# Editing a nanobody against a bacterial Tox-HNH-HHH domain-containing protein

The surface this nanobody covers is a mostly helical patch on a bacterial Tox-HNH-HHH domain-containing protein, where charged side chains surround a few small or hydrophobic ones. All structures here are modeled, so read every effect on binding as a prediction.

Target sequence: MGNRFYDKEYKGRDIEFKSDNFSNGPRSKESLDRMNRQIDKDALGKEAGTANPHWHFEHDPTKADEMKPILDKLKENNIPWTWGKDAPSF

Starting nanobody, 118 residues: QVQLQESGGGLVQAGGSLRLSCAASGSISSNDIMGWYRQAPGKEREFVAAIIGNDLTEYADSVKGRFTISRDNAKNTVYLQMNSLKPEDTAVYYCAVRLPGKGGKRYWGQGTQVTVSS

Computed backbone of the complex, before any changes:
């Protein structure tokens, strides 16, 4: 995946792209657990100075009640997020 | 709100080992990041290692394979096992805790000196 040879890097940020369509019912427990683990990894990368994470959702995650703890965790770790069908604009 | 006390520093010959401890007082949860930083004379404070919970860790490249961070959540204590010590590991080592939430503020201990002689 070759955007400047690093799929997750865009304009000095490490972008996590999430294509989940929240209108198709609630996320599975496994999907939410995976997101939680990824947030922990991103928070450690911030602490180590090796990552500048940003989460971008293709679909509006505020439309899914089960996503509220995920969004709260991103906020608590100072990991910004956006949503939109196109890549984030900074 | 959180006080941190480091111990275990000292003078050691190159190739030797030390184990640092940091006890936290105050409210710490398993979701808080605990870690170690160090500052050598004339240099900026730099990251050494961090842990969330009891098993998810990250290390600076310069210490990978030699240092191991671990945590006892029941005692609110984080440890740094330092093996194969080198003179360039000489620094004041600071314990830190990063509480999620407003601003992600870090709390720092007073530091413990580690000196590695050739």
């Amino acid at each position: 995946m070759g955007n400047r040879f690093y799929d997750k890097e865009y304009k000095g940020r490490d972008i996590e792209f999430k294509s989940d369509n929240f209108s198709n019912g609630p996320r599975s427990k496994e999907s939410l657990d995976r997101m939680n683990r990824q947030i922990d990894k991103d928070a450690l990368g911030k602490e180590a100075g090796t990552a500048n994470p940003h989460w971008h959702f293709e679909h509006d995650p505020t439309k899914a009640d089960e996503m509220k703890p995920i969004l709260d965790k991103l906020k608590e770790n100072n990991i910004p997020w956006t949503w939109g069908k196109d890549a984030p604009s900074f | 709100q959180v006080q941190l006390q480091e111990s275990g520093g000292g003078l050691v010959q190159a190739g030797g080992s030390l184990r640092l401890s940091c006890a936290a007082s105050g409210s710490i949860s398993s979701n808080d990041i605990m870690g170690w930083y160090r500052q050598a004379p004339g240099k900026e404070r730099e990251f050494v290692a961090a842990i969330i919970g009891n098993d998810l860790t990250e290390y600076a490249d310069s210490v990978k394979g030699r240092f191991t961070i671990s945590r006892d959540n029941a005692k609110n204590t984080v440890y740094l096992q330092m093996n194969s010590l080198k003179p360039e590991d000489t620094a004041v080592y600071y314990c830190a805790v990063r509480l999620p939430g407003k601003g992600g503020k870090r709390y720092w201990g007073q530091g413990t000196q580690v000196t590695v002689s050739s």

Numbering is sequential along each chain, not an antibody scheme. Initially, the binder's CDR2 lies against target Asp40, Lys41 and Leu44, while CDR3 reaches target Glu47 and Glu76. Each round edits the parent sequence, meaning the best binder so far, and is compared with it.

## Round 1: glutamine in place of Arg98, serine in place of Gly101

Summary for this pair: a large predicted setback. In CDR3, Arg98 forms a salt bridge with target Glu47, while Gly101 only grazes target Glu76. The variant has no reliable docked position. Losing the positive charge is the likely cause, though the edits are not tested separately.

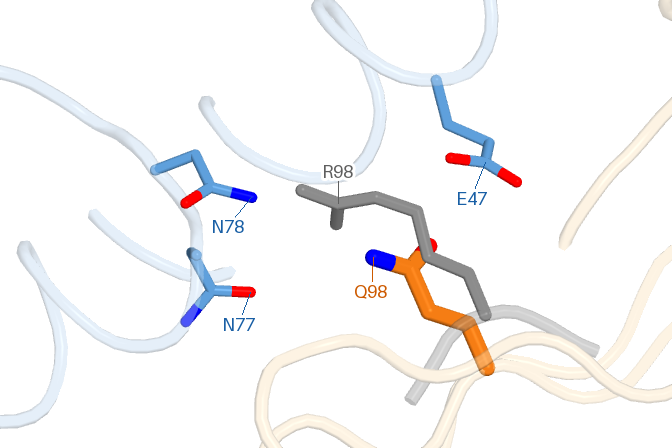
Glutamine in place of Arg98 near target Glu47, Asn77 and Asn78, with old side chains gray, new ones orange and target residues blue in all close-ups. Throughout, dashed lines are the polar contacts of just the one model drawn; the text goes by what most predictions agree on, which may be fewer bonds.

## Round 2: leucine in place of Asn54, valine in place of Leu56, serine in place of Gly101

In terms of predicted binding, this trio makes the binder superior to the parent sequence, and all three edits carry forward. In CDR2, position 54 has no lasting contact either way, and Val56 rests on target Asp40 and Lys41 as leucine does. Position 101 stays marginal, and binder Ile33 loses target Ala43. These contacts do not explain the gain.

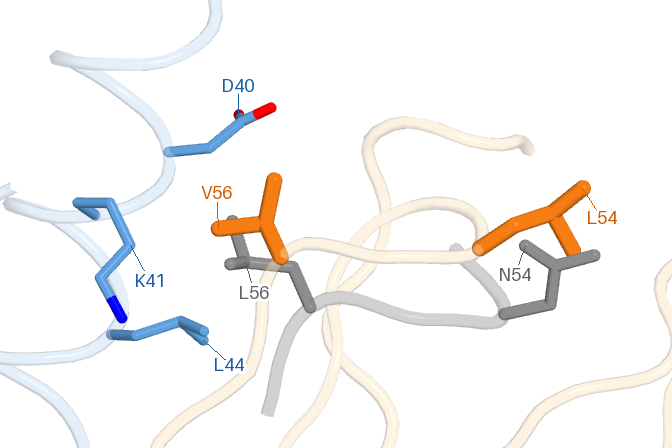
Valine in place of Leu56 and leucine in place of Asn54, with target Asp40, Lys41 and Leu44.

## Round 3: tyrosine in place of Asn31

The predicted effect on binding is strongly detrimental. Asn31, in CDR1, just brushes target Lys73, yet with tyrosine the complex cannot be modeled with confidence. The ring may be too bulky here.

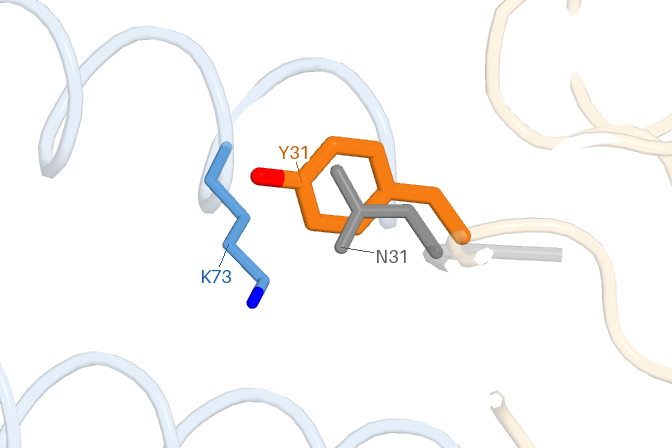
Tyrosine in place of Asn31, with target Lys73.

## Round 4: serine in place of Pro100

Summary for this edit: a predicted setback. Pro100, in CDR3, sits against target Glu76 and Asn77, whereas serine keeps only faint contact with Glu76. Binder Ile33 and Val56 pick up target Ala43 and Leu44 respectively, but that apparently cannot replace proline's nonpolar surface.

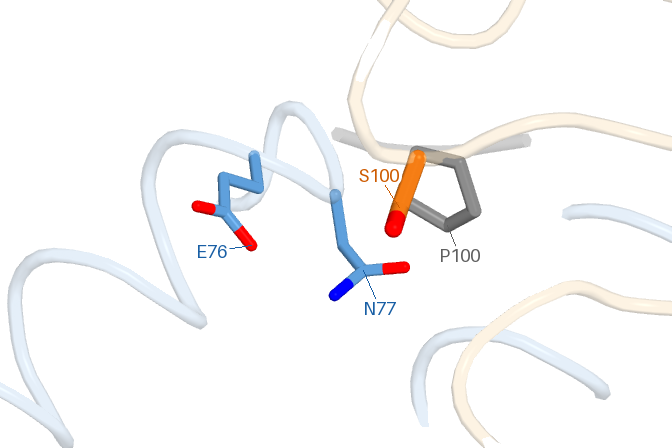
Serine in place of Pro100, with target Glu76 and Asn77.

## Round 5: arginine in place of Ile52, tryptophan in place of Glu58, tyrosine in place of Pro100

These edits presumably leave the binder far inferior to the parent sequence. In CDR2, Ile52 covers target Asp40 and Leu44, and Glu58 also meets Leu44; Pro100 covers target Glu76 and Asn77. No convincing complex emerges, perhaps because three larger side chains crowd the interface.

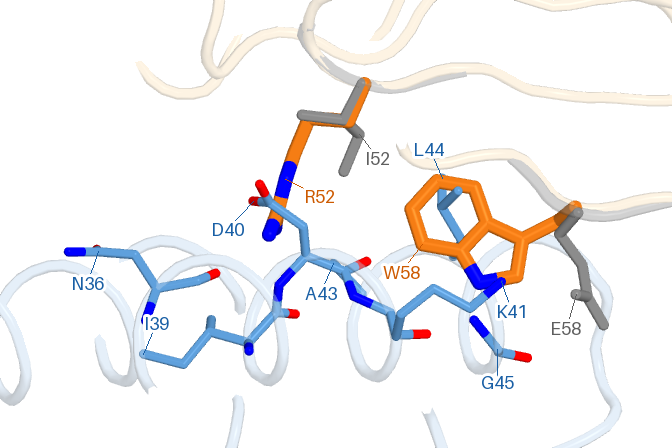
Tryptophan in place of Glu58 and arginine in place of Ile52, overlaid on the parent's pose near target Asp40, Lys41 and Leu44.

## Round 6: valine in place of Ile33

The computed effect on binding is detrimental. Ile33, in CDR1, leans on target Glu47. Valine, one carbon smaller, keeps that contact and adds target Leu44, so the contacts do not account for the loss.

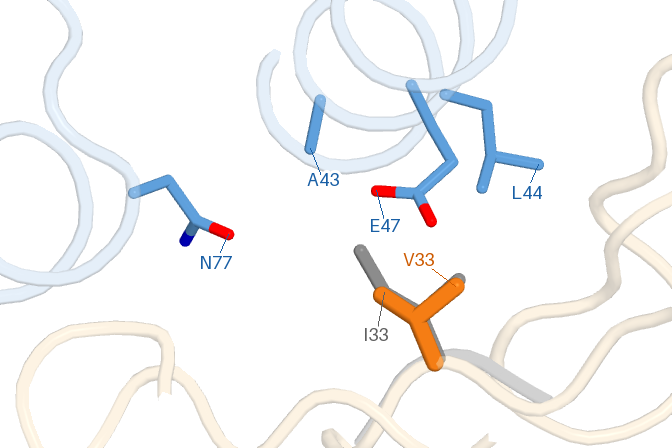
Valine in place of Ile33, with target Ala43, Leu44 and Glu47.

## Round 7: tyrosine in place of Val56

Summary for tyrosine here: a predicted setback. The ring keeps target Lys41, gives up Asp40 and reaches Gly2, Asn3 and Leu44. The binder shifts, gaining some contacts but pulling its Ile33 off target Glu47 and its Pro100 off target Glu76 and Asn77. Accommodating the ring seems to cost more than it returns.

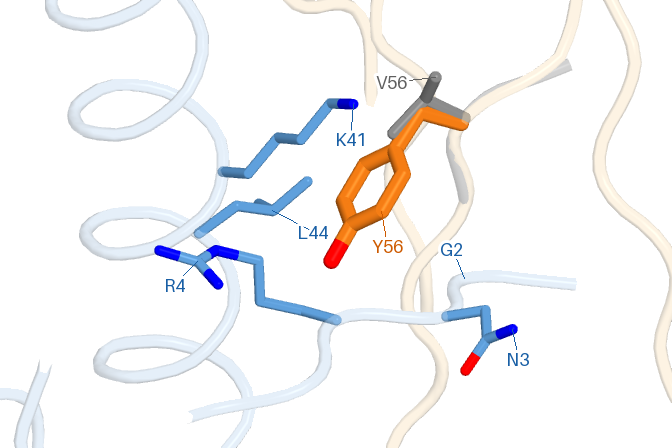
Tyrosine in place of Val56, with the old binder overlaid on the new pose near target Gly2, Asn3, Lys41 and Leu44.

## Round 8: isoleucine in place of Val56, asparagine in place of Pro100

For binding, this pair is predicted to fall far below the parent sequence. Val56 normally meets target Asp40 and Lys41, and Pro100 meets Glu76 and Asn77, but the variant's placement is uncertain. A polar residue at 100 echoes round 4, although isoleucine may share the blame.

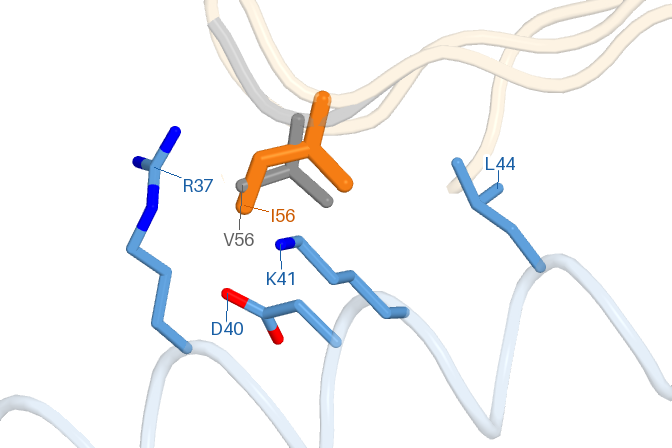
Isoleucine in place of Val56, with target Arg37, Asp40, Lys41 and Leu44.

## Round 9: tyrosine in place of Ala50

The modeled effect is strongly detrimental. Ala50, in CDR2, lies at the edge of contact with target Leu44 and Glu47, and tyrosine yields no dependable binding arrangement. That gap probably cannot hold a ring.

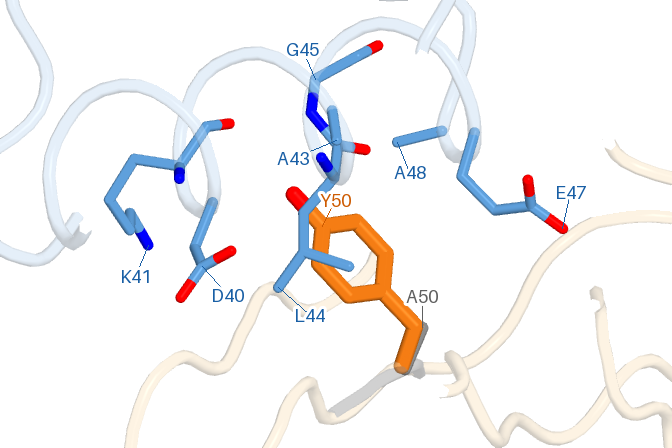
Tyrosine in place of Ala50, overlaid on the parent's pose near target Leu44, Glu47 and Ala48.

## Round 10: threonine in place of Ile52

Summary for this edit: a predicted improvement, which carries forward. Threonine keeps isoleucine's packing against target Asp40 and Leu44 and adds a hydrogen bond to Asp40. Binder Leu54 now meets target Asn36 and Arg37, and Val56 also reaches Arg37, though Ile33 loses target Glu47. A smaller branched residue with a hydroxyl plausibly satisfies the carboxylate while letting CDR2 settle closer.

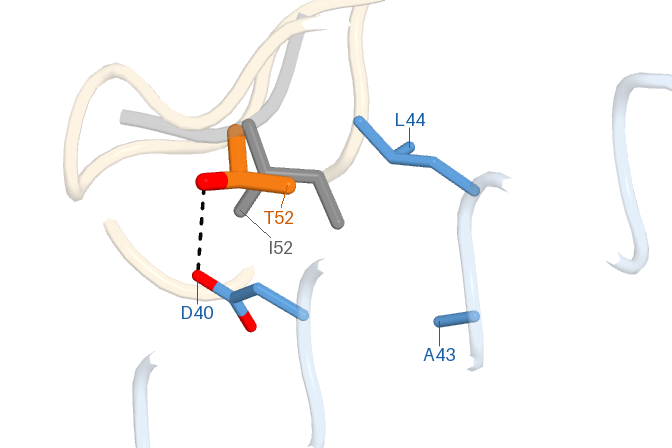
Threonine in place of Ile52, with target Asp40, Ala43 and Leu44.

## Round 11: isoleucine in place of Ala50, glycine in place of Ser101, asparagine in place of Arg106

This trio presumably makes the binder far inferior to the parent sequence. The binder docks differently, with Ile50 against target Lys41 and Leu44, and Gly101 losing serine's faint touch on target Glu76. In CDR3, Asn106 meets target Leu44 and Glu47 but trades the Glu47 salt bridge for a hydrogen bond. Added bulk and lost charge are both suspects.

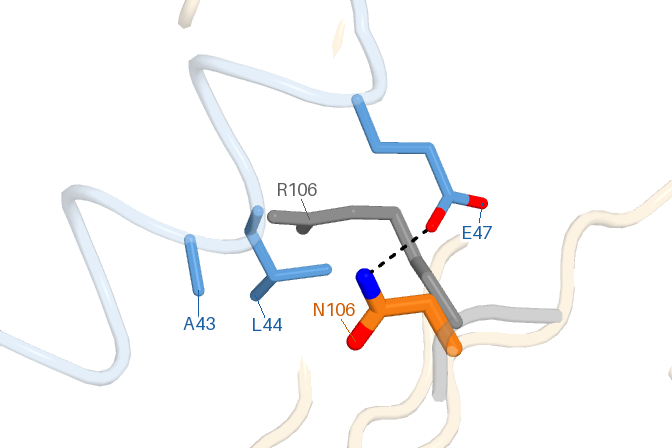
Asparagine in place of Arg106, with the old binder overlaid on the new pose near target Ala43, Leu44 and Glu47.

## Round 12: lysine in place of Leu54, tyrosine in place of Val56

The expected effect on binding is strongly detrimental. Both original residues contact target Arg37 and Asp40, with Leu54 hydrogen-bonding to Arg37 through backbone. The variant finds no trustworthy fit. Tyrosine already scores against itself in round 7, and lysine may be repelled by Arg37.

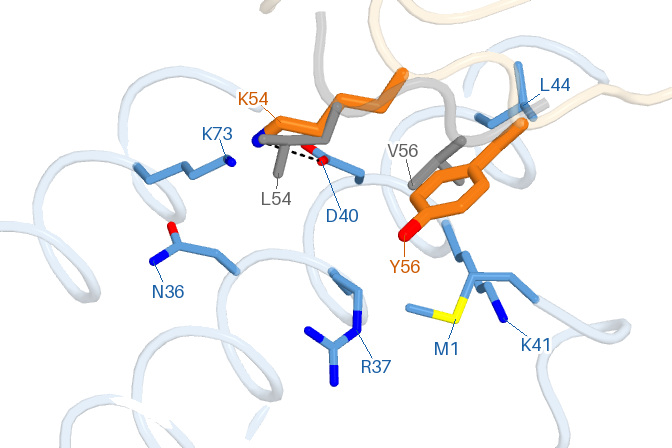
Tyrosine in place of Val56 and lysine in place of Leu54, near target Asn36, Arg37, Asp40 and Lys41.

## Round 13: asparagine in place of Leu54, leucine in place of Val56, lysine in place of Arg106

Summary for these edits: a large predicted setback. Lys106 preserves the salt bridge to target Glu47, but restoring the starting residues at 54 and 56 comes with the loss of their contacts to target Arg37, and of 54's to Asn36. Binder Thr52 also lets go of target Asp40. Despite new contacts elsewhere, a loosened CDR2 looks like the cause.

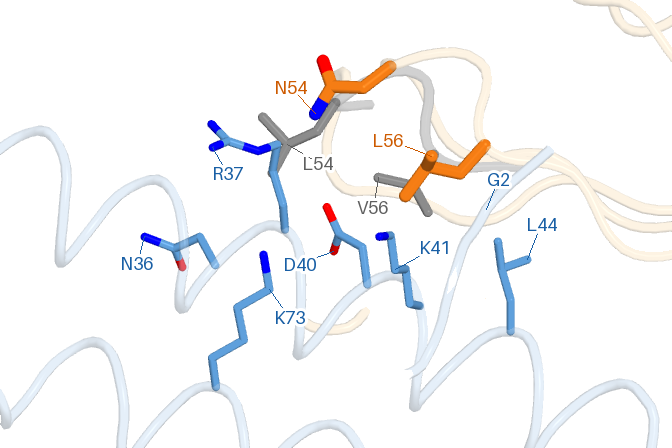
Leucine in place of Val56 and asparagine in place of Leu54, near target Asn36, Arg37, Asp40 and Lys41.

## Round 14: valine in place of Pro100, lysine in place of Arg106

In predicted binding, this pair beats the parent sequence, and both edits carry forward. Valine covers target Glu76 and Asn77 as proline does, and lysine keeps the salt bridge to target Glu47. Each preserves the chemistry of its position, but the unchanged contacts do not show which helps, or why.

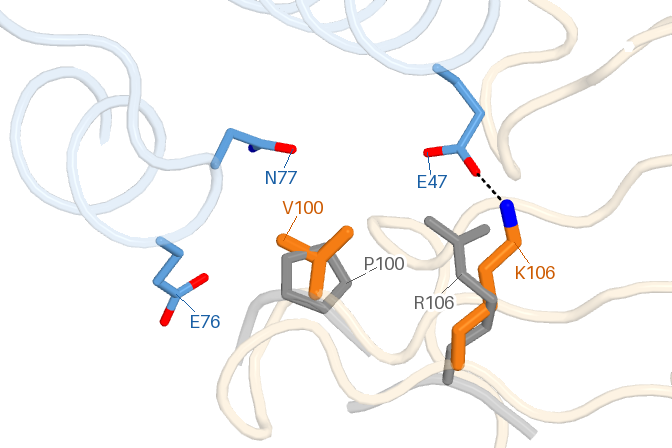
Valine in place of Pro100 and lysine in place of Arg106, with target Glu47, Glu76 and Asn77.

## Round 15: arginine in place of Thr52, glutamate in place of Leu54

The predicted effect is strongly detrimental. Arg52 gains a salt bridge to target Asp40 and a hydrogen bond to Asn77, and binder Asp55 pairs with target Arg37. However, Glu54 loses leucine's hold on target Asn36 and Arg37, while binder Asn31, Val56 and Val100 each lose a contact. The new charge pairs seemingly cannot make up for the poorer fit.

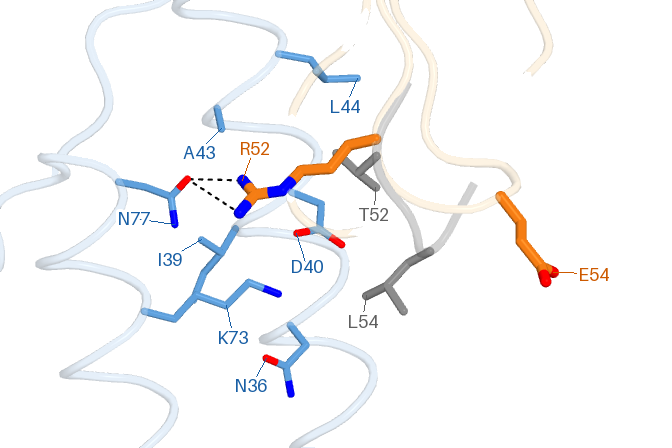
Arginine in place of Thr52 and glutamate in place of Leu54, near target Asn36, Asp40, Leu44 and Asn77.

## Round 16: leucine in place of Ile51, tyrosine in place of Val100

Summary for this pair: a large predicted setback. Position 51, in CDR2, only skims target Leu44 either way. Tyr100 keeps target Glu76 and Asn77, and binder Val56 gains Leu44. The contacts leave the drop unexplained.

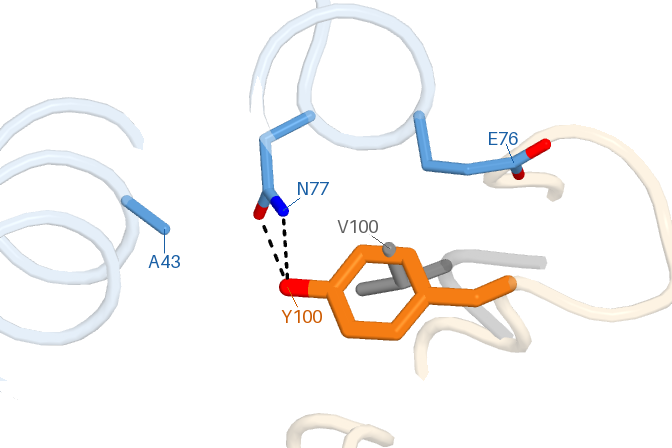
Tyrosine in place of Val100, with target Ala43, Glu76 and Asn77.

## Round 17: arginine in place of Leu54, tyrosine in place of Arg98, asparagine in place of Ser101

These edits presumably make the binder far inferior to the parent sequence. They replace the residue holding target Asn36 and Arg37, remove a salt bridge to target Glu47 and enlarge a residue that grazes target Glu76. No credible complex results, and either of the first two changes could be responsible.

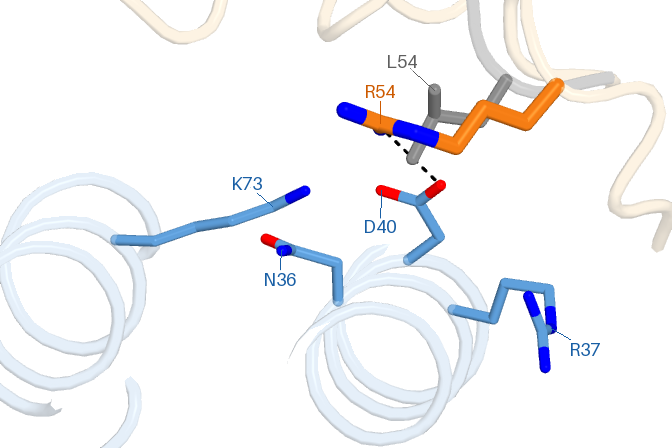
Arginine in place of Leu54, with target Asn36, Arg37, Asp40 and Lys73.

## The resulting design

The overall best comes from round 14, and it is predicted to bind far better than the start, with a confidently modeled interface. Its new residues are Thr52, Leu54, Val56, Val100, Ser101 and Lys106.

Final sequence: QVQLQESGGGLVQAGGSLRLSCAASGSISSNDIMGWYRQAPGKEREFVAAITGLDVTEYADSVKGRFTISRDNAKNTVYLQMNSLKPEDTAVYYCAVRLVSKGGKKYWGQGTQVTVSS

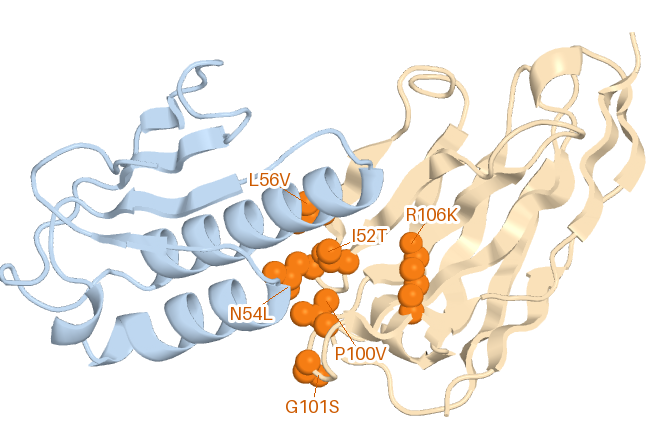
The final complex, with the target pale blue, the binder pale orange and side chains that differ from the start as orange spheres.

## What this target wants from a binder

The predictions favor surrounding target Glu47 with positive charge from binder Arg98 and Lys106, plus hydrogen bonds from framework Tyr37 and packing from Ile33 and Phe47. Every variant lacking one of those charges fares much worse, though each carries other edits too.

Along target Asn36 to Leu44, they favor a close-fitting CDR2: a small hydroxyl-bearing residue at 52 for Asp40, and aliphatic residues at 54 and 56, with binder Thr57 and Glu58 engaging target Lys41. They also favor a compact nonpolar residue at 100 against target Glu76 and Asn77, and asparagine at 31 to hydrogen-bond with target Lys73.

Avoid tyrosine at 31, 50 and 56, valine at 33 and serine at 100, each predicted to hurt on its own. Charged residues at 52 or 54 and tyrosine at 100 also look unfavorable, though only tested in combinations.